# Nanobody variants against a halobacterial acylphosphatase

The target was acylphosphatase from Halobacteria.

Target sequence: MSDSSRTRAHVYVSGHVQGVYYRATTRDTARDLGVDGWVKNLSDGRVEAVFEGPRDDVESMVQWCHDGSPMASVDDVDVTYEDPKGETGFRVER

Starting nanobody, numbered sequentially along the chain: EVQLVESGGGLVQPGGSLRLSCAASGFYFFFIRMSWVRQAPGKGLEWVADIGNSGSKKYYVDSVKGRFTISRDNAKKSLYLQMNSLRAEDTAVYYCARVVFDEGRRPYYDHRGQGTLVTVSS

Folding the sequences together gives this model.
Amino acid sequence: MSDSSRTRAHVYVSGHVQGVYYRATTRDTARDLGVDGWVKNLSDGRVEAVFEGPRDDVESMVQWCHDGSPMASVDDVDVTYEDPKGETGFRVER
Amino acid sequence: EVQLVESGGGLVQPGGSLRLSCAASGFYFFFIRMSWVRQAPGKGLEWVADIGNSGSKKYYVDSVKGRFTISRDNAKKSLYLQMNSLRAEDTAVYYCARVVFDEGRRPYYDHRGQGTLVTVSS
Repeated sequence: MSDSSRTRAHVYVSGHVQGVYYRATTRDTARDLGVDGWVKNLSDGRVEAVFEGPRDDVESMVQWCHDGSPMASVDDVDVTYEDPKGETGFRVER
Repeated sequence: EVQLVESGGGLVQPGGSLRLSCAASGFYFFFIRMSWVRQAPGKGLEWVADIGNSGSKKYYVDSVKGRFTISRDNAKKSLYLQMNSLRAEDTAVYYCARVVFDEGRRPYYDHRGQGTLVTVSS
């Protein structure tokens, strides 16, 4: 596939988003959709994620982040679009 | 193509019940927050209820709390509104709508169906 068809979203999620299965739920949701990338907790309490894949699928993950896991309380989703970096699979990062 | 089709409206007496349905297609339903909104004759759109993508987070306008229940079935791509203890002021066209979060804007409804009429009258 041409790399010109891929989109990469770099996302920071604020709120009550750690300790509520946000990372695990993000991973499972991304894998079900076939979106590549990763998710991790930041020391400042935010969640950071990268979604890479077809534009519509990446945009669906960004919309999903506004709700997140069932127990999460999301205050803000900050999105920056970047050139694809060749992510394969979706993982939780440390 | 995004499609939302509401059904289940009708004429009902005060105190009665109706269950509204919305069939969704053309998008990844389970990733999107959904709303019921309504428009009474001669009025603007009024938000009624929201439900998060998993179905666990539910929010209601005060006037319907305890009487209406929003729900979704993500496998069937369907949204529901159970309306109990209906009142004359609930008379309106009811729409299901997608809630979209966009940078630099407040959340908004980018698509809604044609609506289903609920008339509450003696």

All structures and effects described here were computed from models of the binding interface, not measured.

## Round 1: I32→N + F101→T

With I32→N + F101→T, predicted binding was weaker than for the starting design, which remained the parent. Binder I32 in CDR1 had rested on target Q63, while F101 in CDR3 lay against target H66 and hydrogen-bonded to Q63 through its backbone. The variant could not be placed reliably, perhaps because small polar side chains supplied too little packing surface.

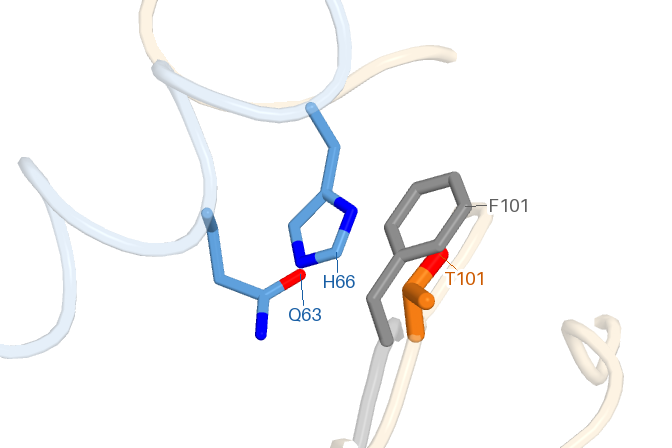
F101→T near target Q63 and H66, with the old side chain gray, the new one orange and target residues blue. Each close-up shows one of several predicted models, with close polar atoms joined by dashes; only those that persist from model to model count as bonds in the text.

## Round 2: Y28→H + K57→L

The Y28→H + K57→L variant underperformed in silico. Binder Y28 had contacted target L33 and hydrogen-bonded to target D57, and K57 in CDR2 had bonded to the target backbone at D67, S69 and A72. Leucine cannot donate such side-chain bonds, but no dependable pose emerged, and neither mutation was isolated.

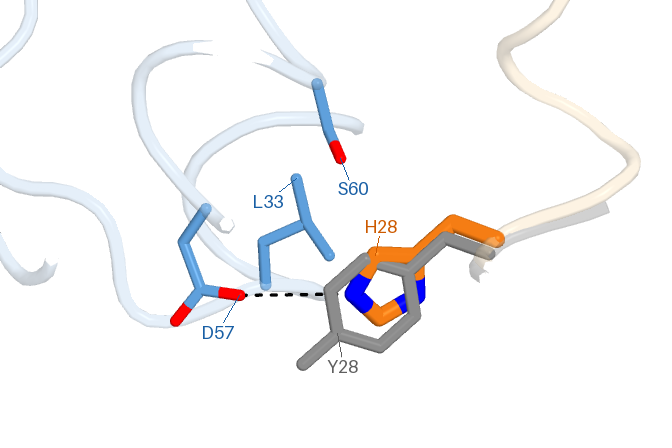
Y28→H beside target L33, D57 and S60.

## Round 3: F31→H + K57→R

Computed binding went down with F31→H + K57→R. Binder F31 had covered a largely nonpolar helical patch formed by target T29, L33, S60 and W64. Histidine may have been too polar for that surface, although the placement of the variant was too uncertain to show what either new residue did.

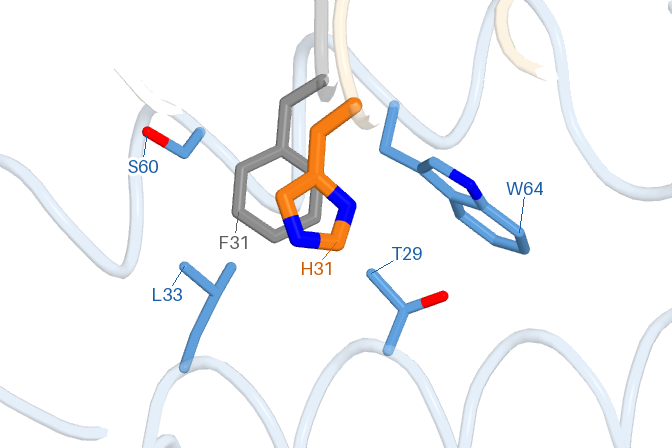
F31→H with target T29, L33, S60 and W64.

## Round 4: N53→T

N53→T left predicted binding about the same and was not retained. Like asparagine, threonine at this CDR2 position lay against target D67 and made a backbone hydrogen bond to it. Its hydroxyl added a further bond to D67, with no evident benefit.

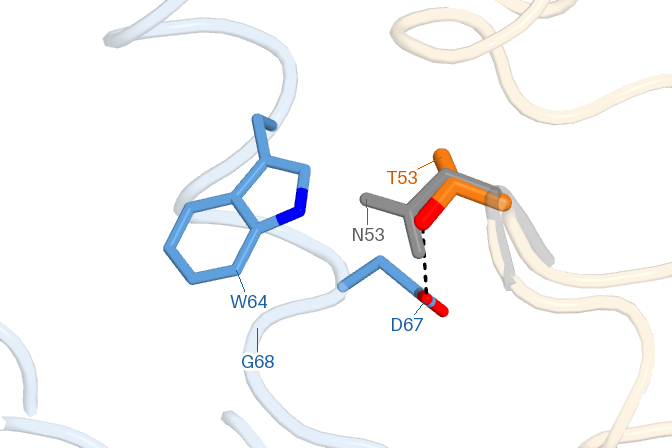
N53→T near target W64, D67 and G68.

## Round 5: S54→M + S56→W

S54→M + S56→W gave a poorer predicted binder. Both CDR2 serines had only grazed P70 in a target loop. The much larger replacements may have crowded that loop, but there was no trustworthy model of the complex in which to check.

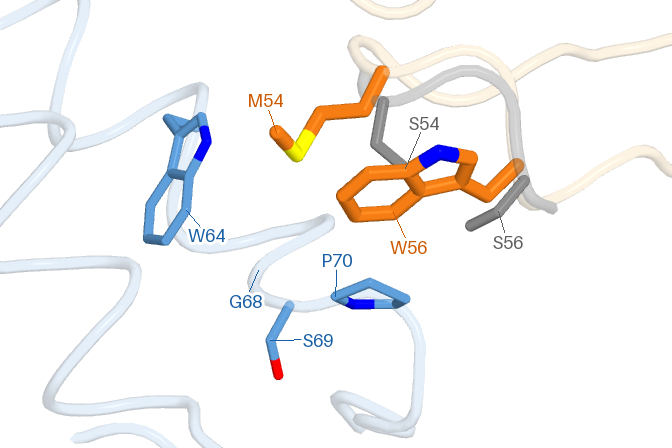
S54→M + S56→W alongside target W64, G68, S69 and P70.

## Round 6: S56→Q + K57→H

The S56→Q + K57→H variant was predicted to bind worse, and its position on the target was unresolved. Binder S56 had made little contact, whereas K57 had reached the backbone of the target loop. Histidine is shorter than lysine and mostly uncharged, so it may have failed to replace those bonds, though glutamine could also have contributed.

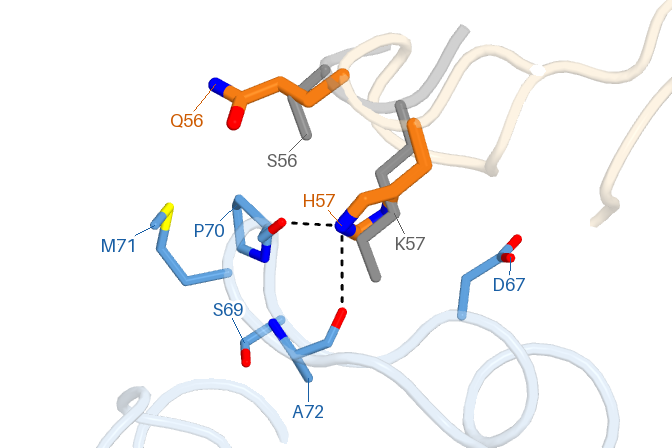
S56→Q + K57→H with target D67, S69, P70 and A72.

## Round 7: Y28→H + R105→N

Computed binding went up with Y28→H + R105→N, and this variant became the parent. Binder H28 preserved the tyrosine's contacts with target L33 and D57 and also reached S60. In CDR3, R105 had lacked a stable partner, but N105 settled against target H66 and D76 and hydrogen-bonded to the latter. A close approach of like charges, binder E103 and target D78, also disappeared.

The gain could not be assigned to one mutation. That H28 was tolerated here did point to K57→L as the likelier problem in round 2.

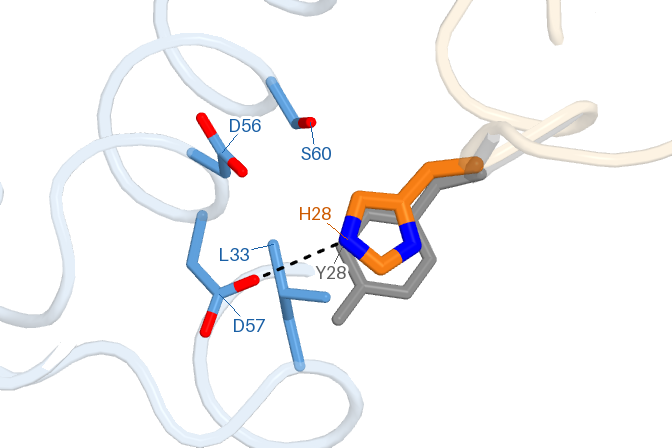
Y28→H among target L33, D56, D57 and S60.

## Round 8: F101→W

F101→W made no appreciable difference to computed binding, so the parent was kept. Tryptophan reproduced the packing on target H66 and the backbone bond to Q63, suggesting that a larger ring had little to add. Elsewhere, binder S56 gained a bond to the backbone of target P70, while binder N105 lost contact with H66.

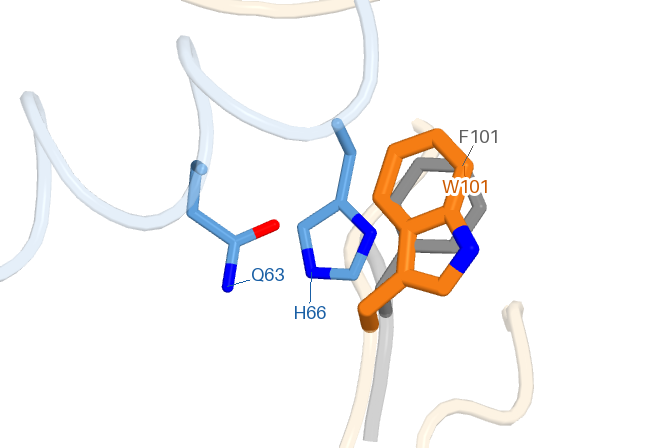
F101→W beside target Q63 and H66.

## Round 9: N53→F + S54→D

Predicted binding was weaker after N53→F + S54→D. Binder F53 kept the asparagine's contacts with target W64 and D67. Position 54, formerly just brushing target P70, now put a carboxylate near that of D67, making repulsion a plausible cause. Binder I32 also lost its contact with target Q63, although binder S56 gained packing on P70.

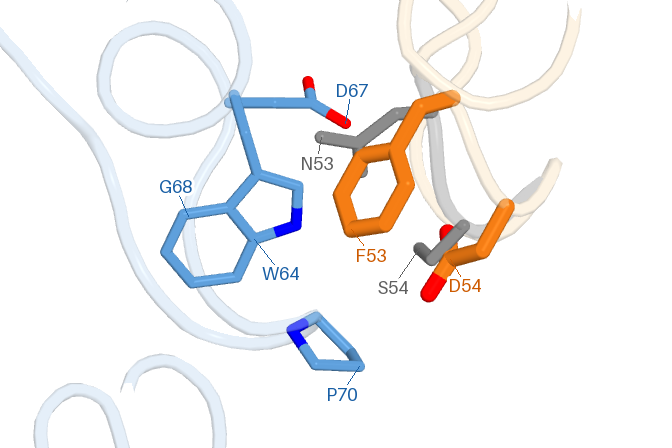
N53→F + S54→D near target W64, D67, G68 and P70.

## Round 10: F30→H + I32→F

The F30→H + I32→F variant outperformed the parent in silico and replaced it. Binder position 30 stayed peripheral, with histidine only skimming target D32 and W64. Binder F32 spanned target S60 and Q63, where isoleucine had reached only Q63, and V100 in CDR3 now met Q63 too. Broader coverage of this helix may explain the gain, but the mutations were not tested separately.

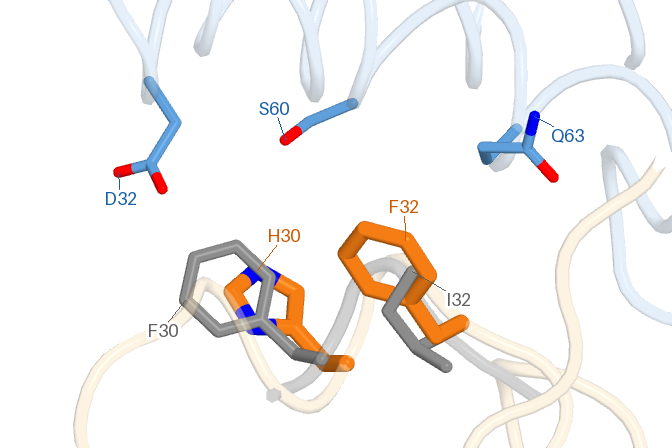
F30→H + I32→F with target D32, S60 and Q63.

## Round 11: S54→F + F101→I

S54→F + F101→I lowered computed binding. Binder F54 lay against target T25, W64, S69 and P70, far more surface than serine had reached, and I101 kept the contacts with target Q63 and H66. Binder K57 gained a salt bridge to target D67, while binder N53 lost a bond to the W64 backbone. These contacts did not readily explain the decline.

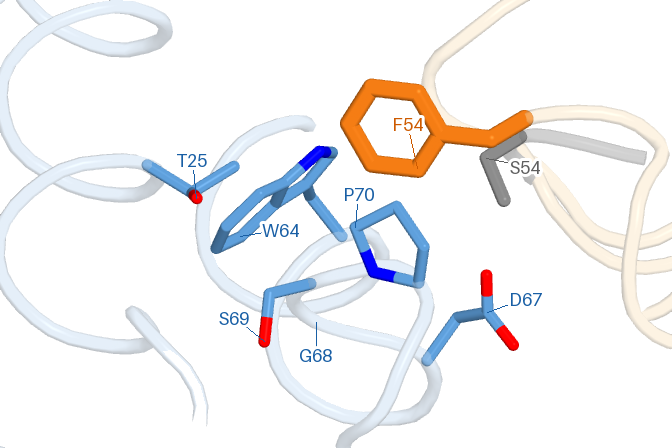
S54→F among target T25, W64, S69 and P70.

## Round 12: V99→H + N105→Y

The V99→H + N105→Y variant was predicted to bind far worse. Binder position 99 hardly reached target Q63 with either residue. Y105 leaned on target D76 and V77 but lacked the asparagine's hydrogen bonds to D76 and the V77 backbone. Packing may have been a poor substitute for polar pairing with this strand, though histidine could also have disturbed the base of CDR3.

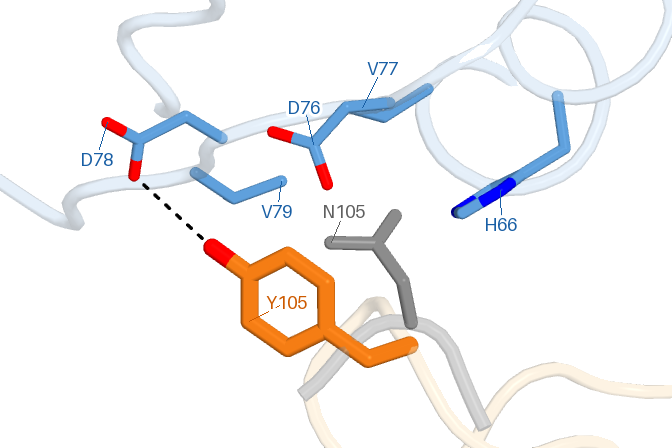
N105→Y beside target H66, D76, V77 and D78.

## Round 13: V99→I

V99→I performed on a par with the parent in silico and was not carried forward. Both side chains made only marginal contact with target Q63, consistent with a conservative change away from the main binding surface.

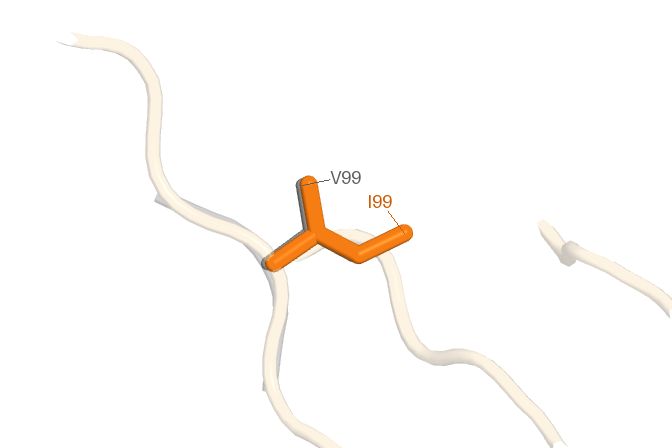
V99→I, with no target residue close enough to be drawn.

## Round 14: S56→R + F101→Y

S56→R + F101→Y produced a poorer predicted binder. Binder R56 traded the serine's hydrogen bond to the backbone of target P70 for packing on P70 and M71, while Y101 made the same contacts as phenylalanine. As in round 11, binder K57 gained a salt bridge to target D67 and binder N53 lost its bond to target W64. The missing serine bond was one possible cause.

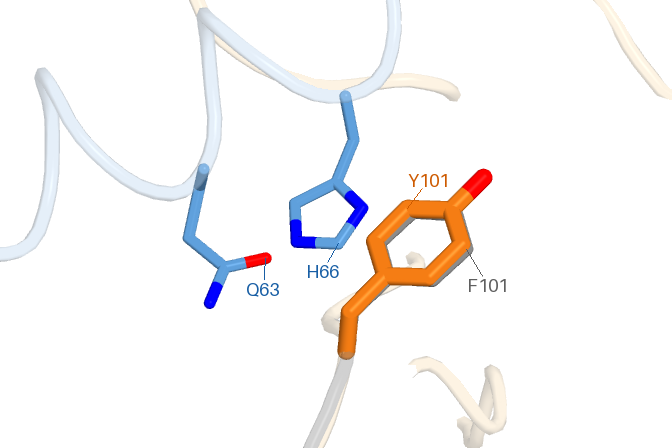
F101→Y near target Q63 and H66.

## Round 15: F31→V

Predicted binding was far stronger with F31→V, which became the parent. Valine kept the contacts with target L33, S60 and W64 and gave up T29 and M61. Binder H30 now hydrogen-bonded to target D32, and binder N53 switched from the target backbone at W64 to that at G68. A smaller, still nonpolar side chain may have let CDR1 seat more comfortably against the helices.

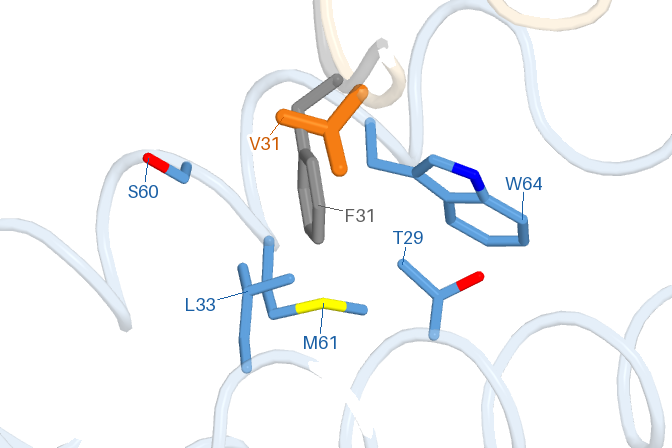
F31→V with target T29, L33, S60, M61 and W64.

## Round 16: F32→Y + N105→Q

Computed binding fell sharply with F32→Y + N105→Q. Binder Y32 retained the packing on target S60 and Q63 and added a hydrogen bond to S60. Q105, however, kept none of the asparagine's contacts with target H66, D76 and V77, and binder V100 came away from Q63. Glutamine's extra methylene may have misplaced the amide, although a cost from tyrosine could not be excluded.

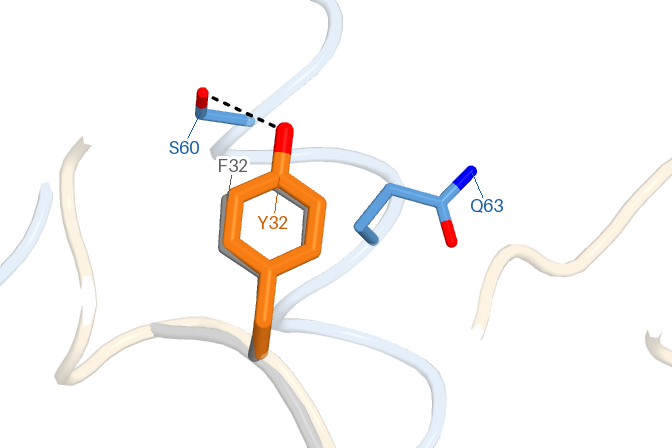
F32→Y beside target S60 and Q63.

## Round 17: K57→R

With K57→R, predicted binding was essentially unchanged, and lysine was kept. Arginine maintained the bonds to the target backbone at D67, S69 and A72, and replaced packing on P70 with a bond to its backbone. Either long, cationic donor appeared to suit this loop, making F31→H the likelier liability in round 3.

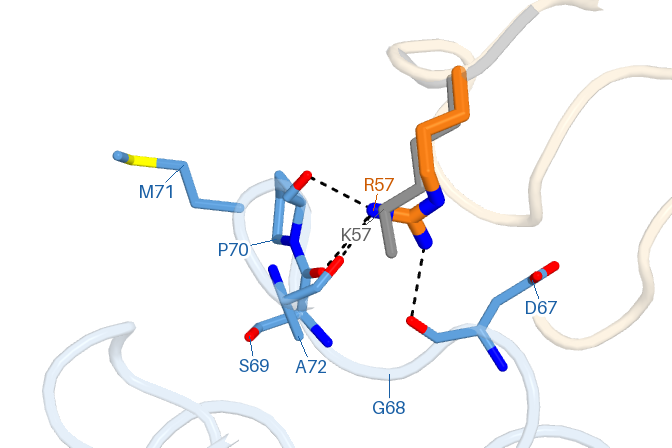
K57→R near target D67, S69, P70 and A72.

## Round 18: N105→K

N105→K underperformed the parent in silico. Although lysine might have paired with target D76, it found no lasting partner, and the contacts with target H66, D76 and V77 were lost. Binder E103 again approached the like-charged target D78, and binder V100 left target Q63. This single mutation suggested that asparagine helped to position CDR3 as a whole.

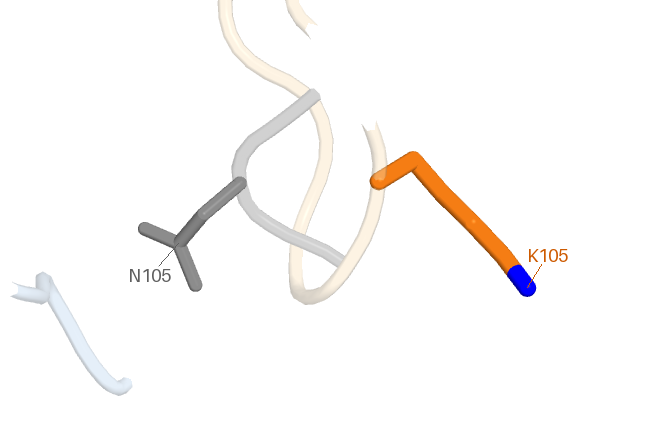
N105→K, with the old binder laid onto the new pose and no target residue close enough to be drawn.

## Final design and target preferences

The best design was that of round 15, carrying Y28→H + F30→H + F31→V + I32→F + R105→N. It was predicted to bind far better than the start, with a confidently modelled interface.

Final sequence: EVQLVESGGGLVQPGGSLRLSCAASGFHFHVFRMSWVRQAPGKGLEWVADIGNSGSKKYYVDSVKGRFTISRDNAKKSLYLQMNSLRAEDTAVYYCARVVFDEGNRPYYDHRGQGTLVTVSS

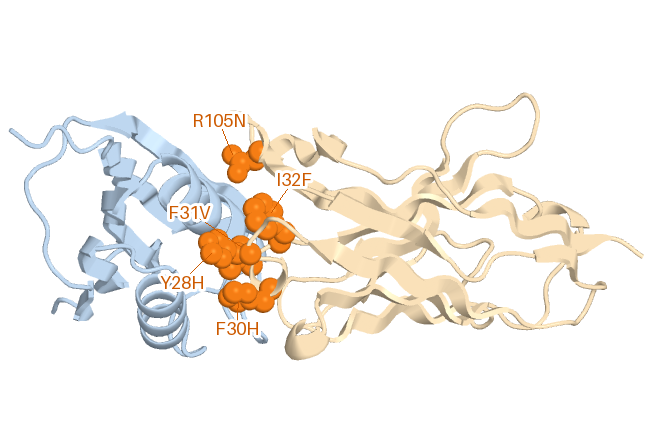
The final complex, with the target pale blue, the binder pale orange and side chains that differ from the start as orange spheres.

In CDR1, the predictions favor a compact nonpolar residue at 31 against target L33, S60 and W64, the only improvement traced to a single mutation. Around it, they support phenylalanine at 32 across target S60 and Q63, and histidines at 28 and 30 bonding to target D57 and D32, respectively. Binder R33 forms a salt bridge with target D67 but was never varied.

In CDR2, they favor lysine or arginine at 57 to engage the target loop backbone, asparagine or threonine at 53, and the small serines at 54 and 56. In CDR3, they favor phenylalanine or tryptophan at 101 against target H66, and the short amide of asparagine at 105 for target D76 and V77.

The predictions argue against longer side chains at binder position 105. Less directly, since the evidence came from paired mutations, they also disfavor bulk at 54 or 56, an acid near target D67, a polar residue at 31 and loss of the cationic donor at 57.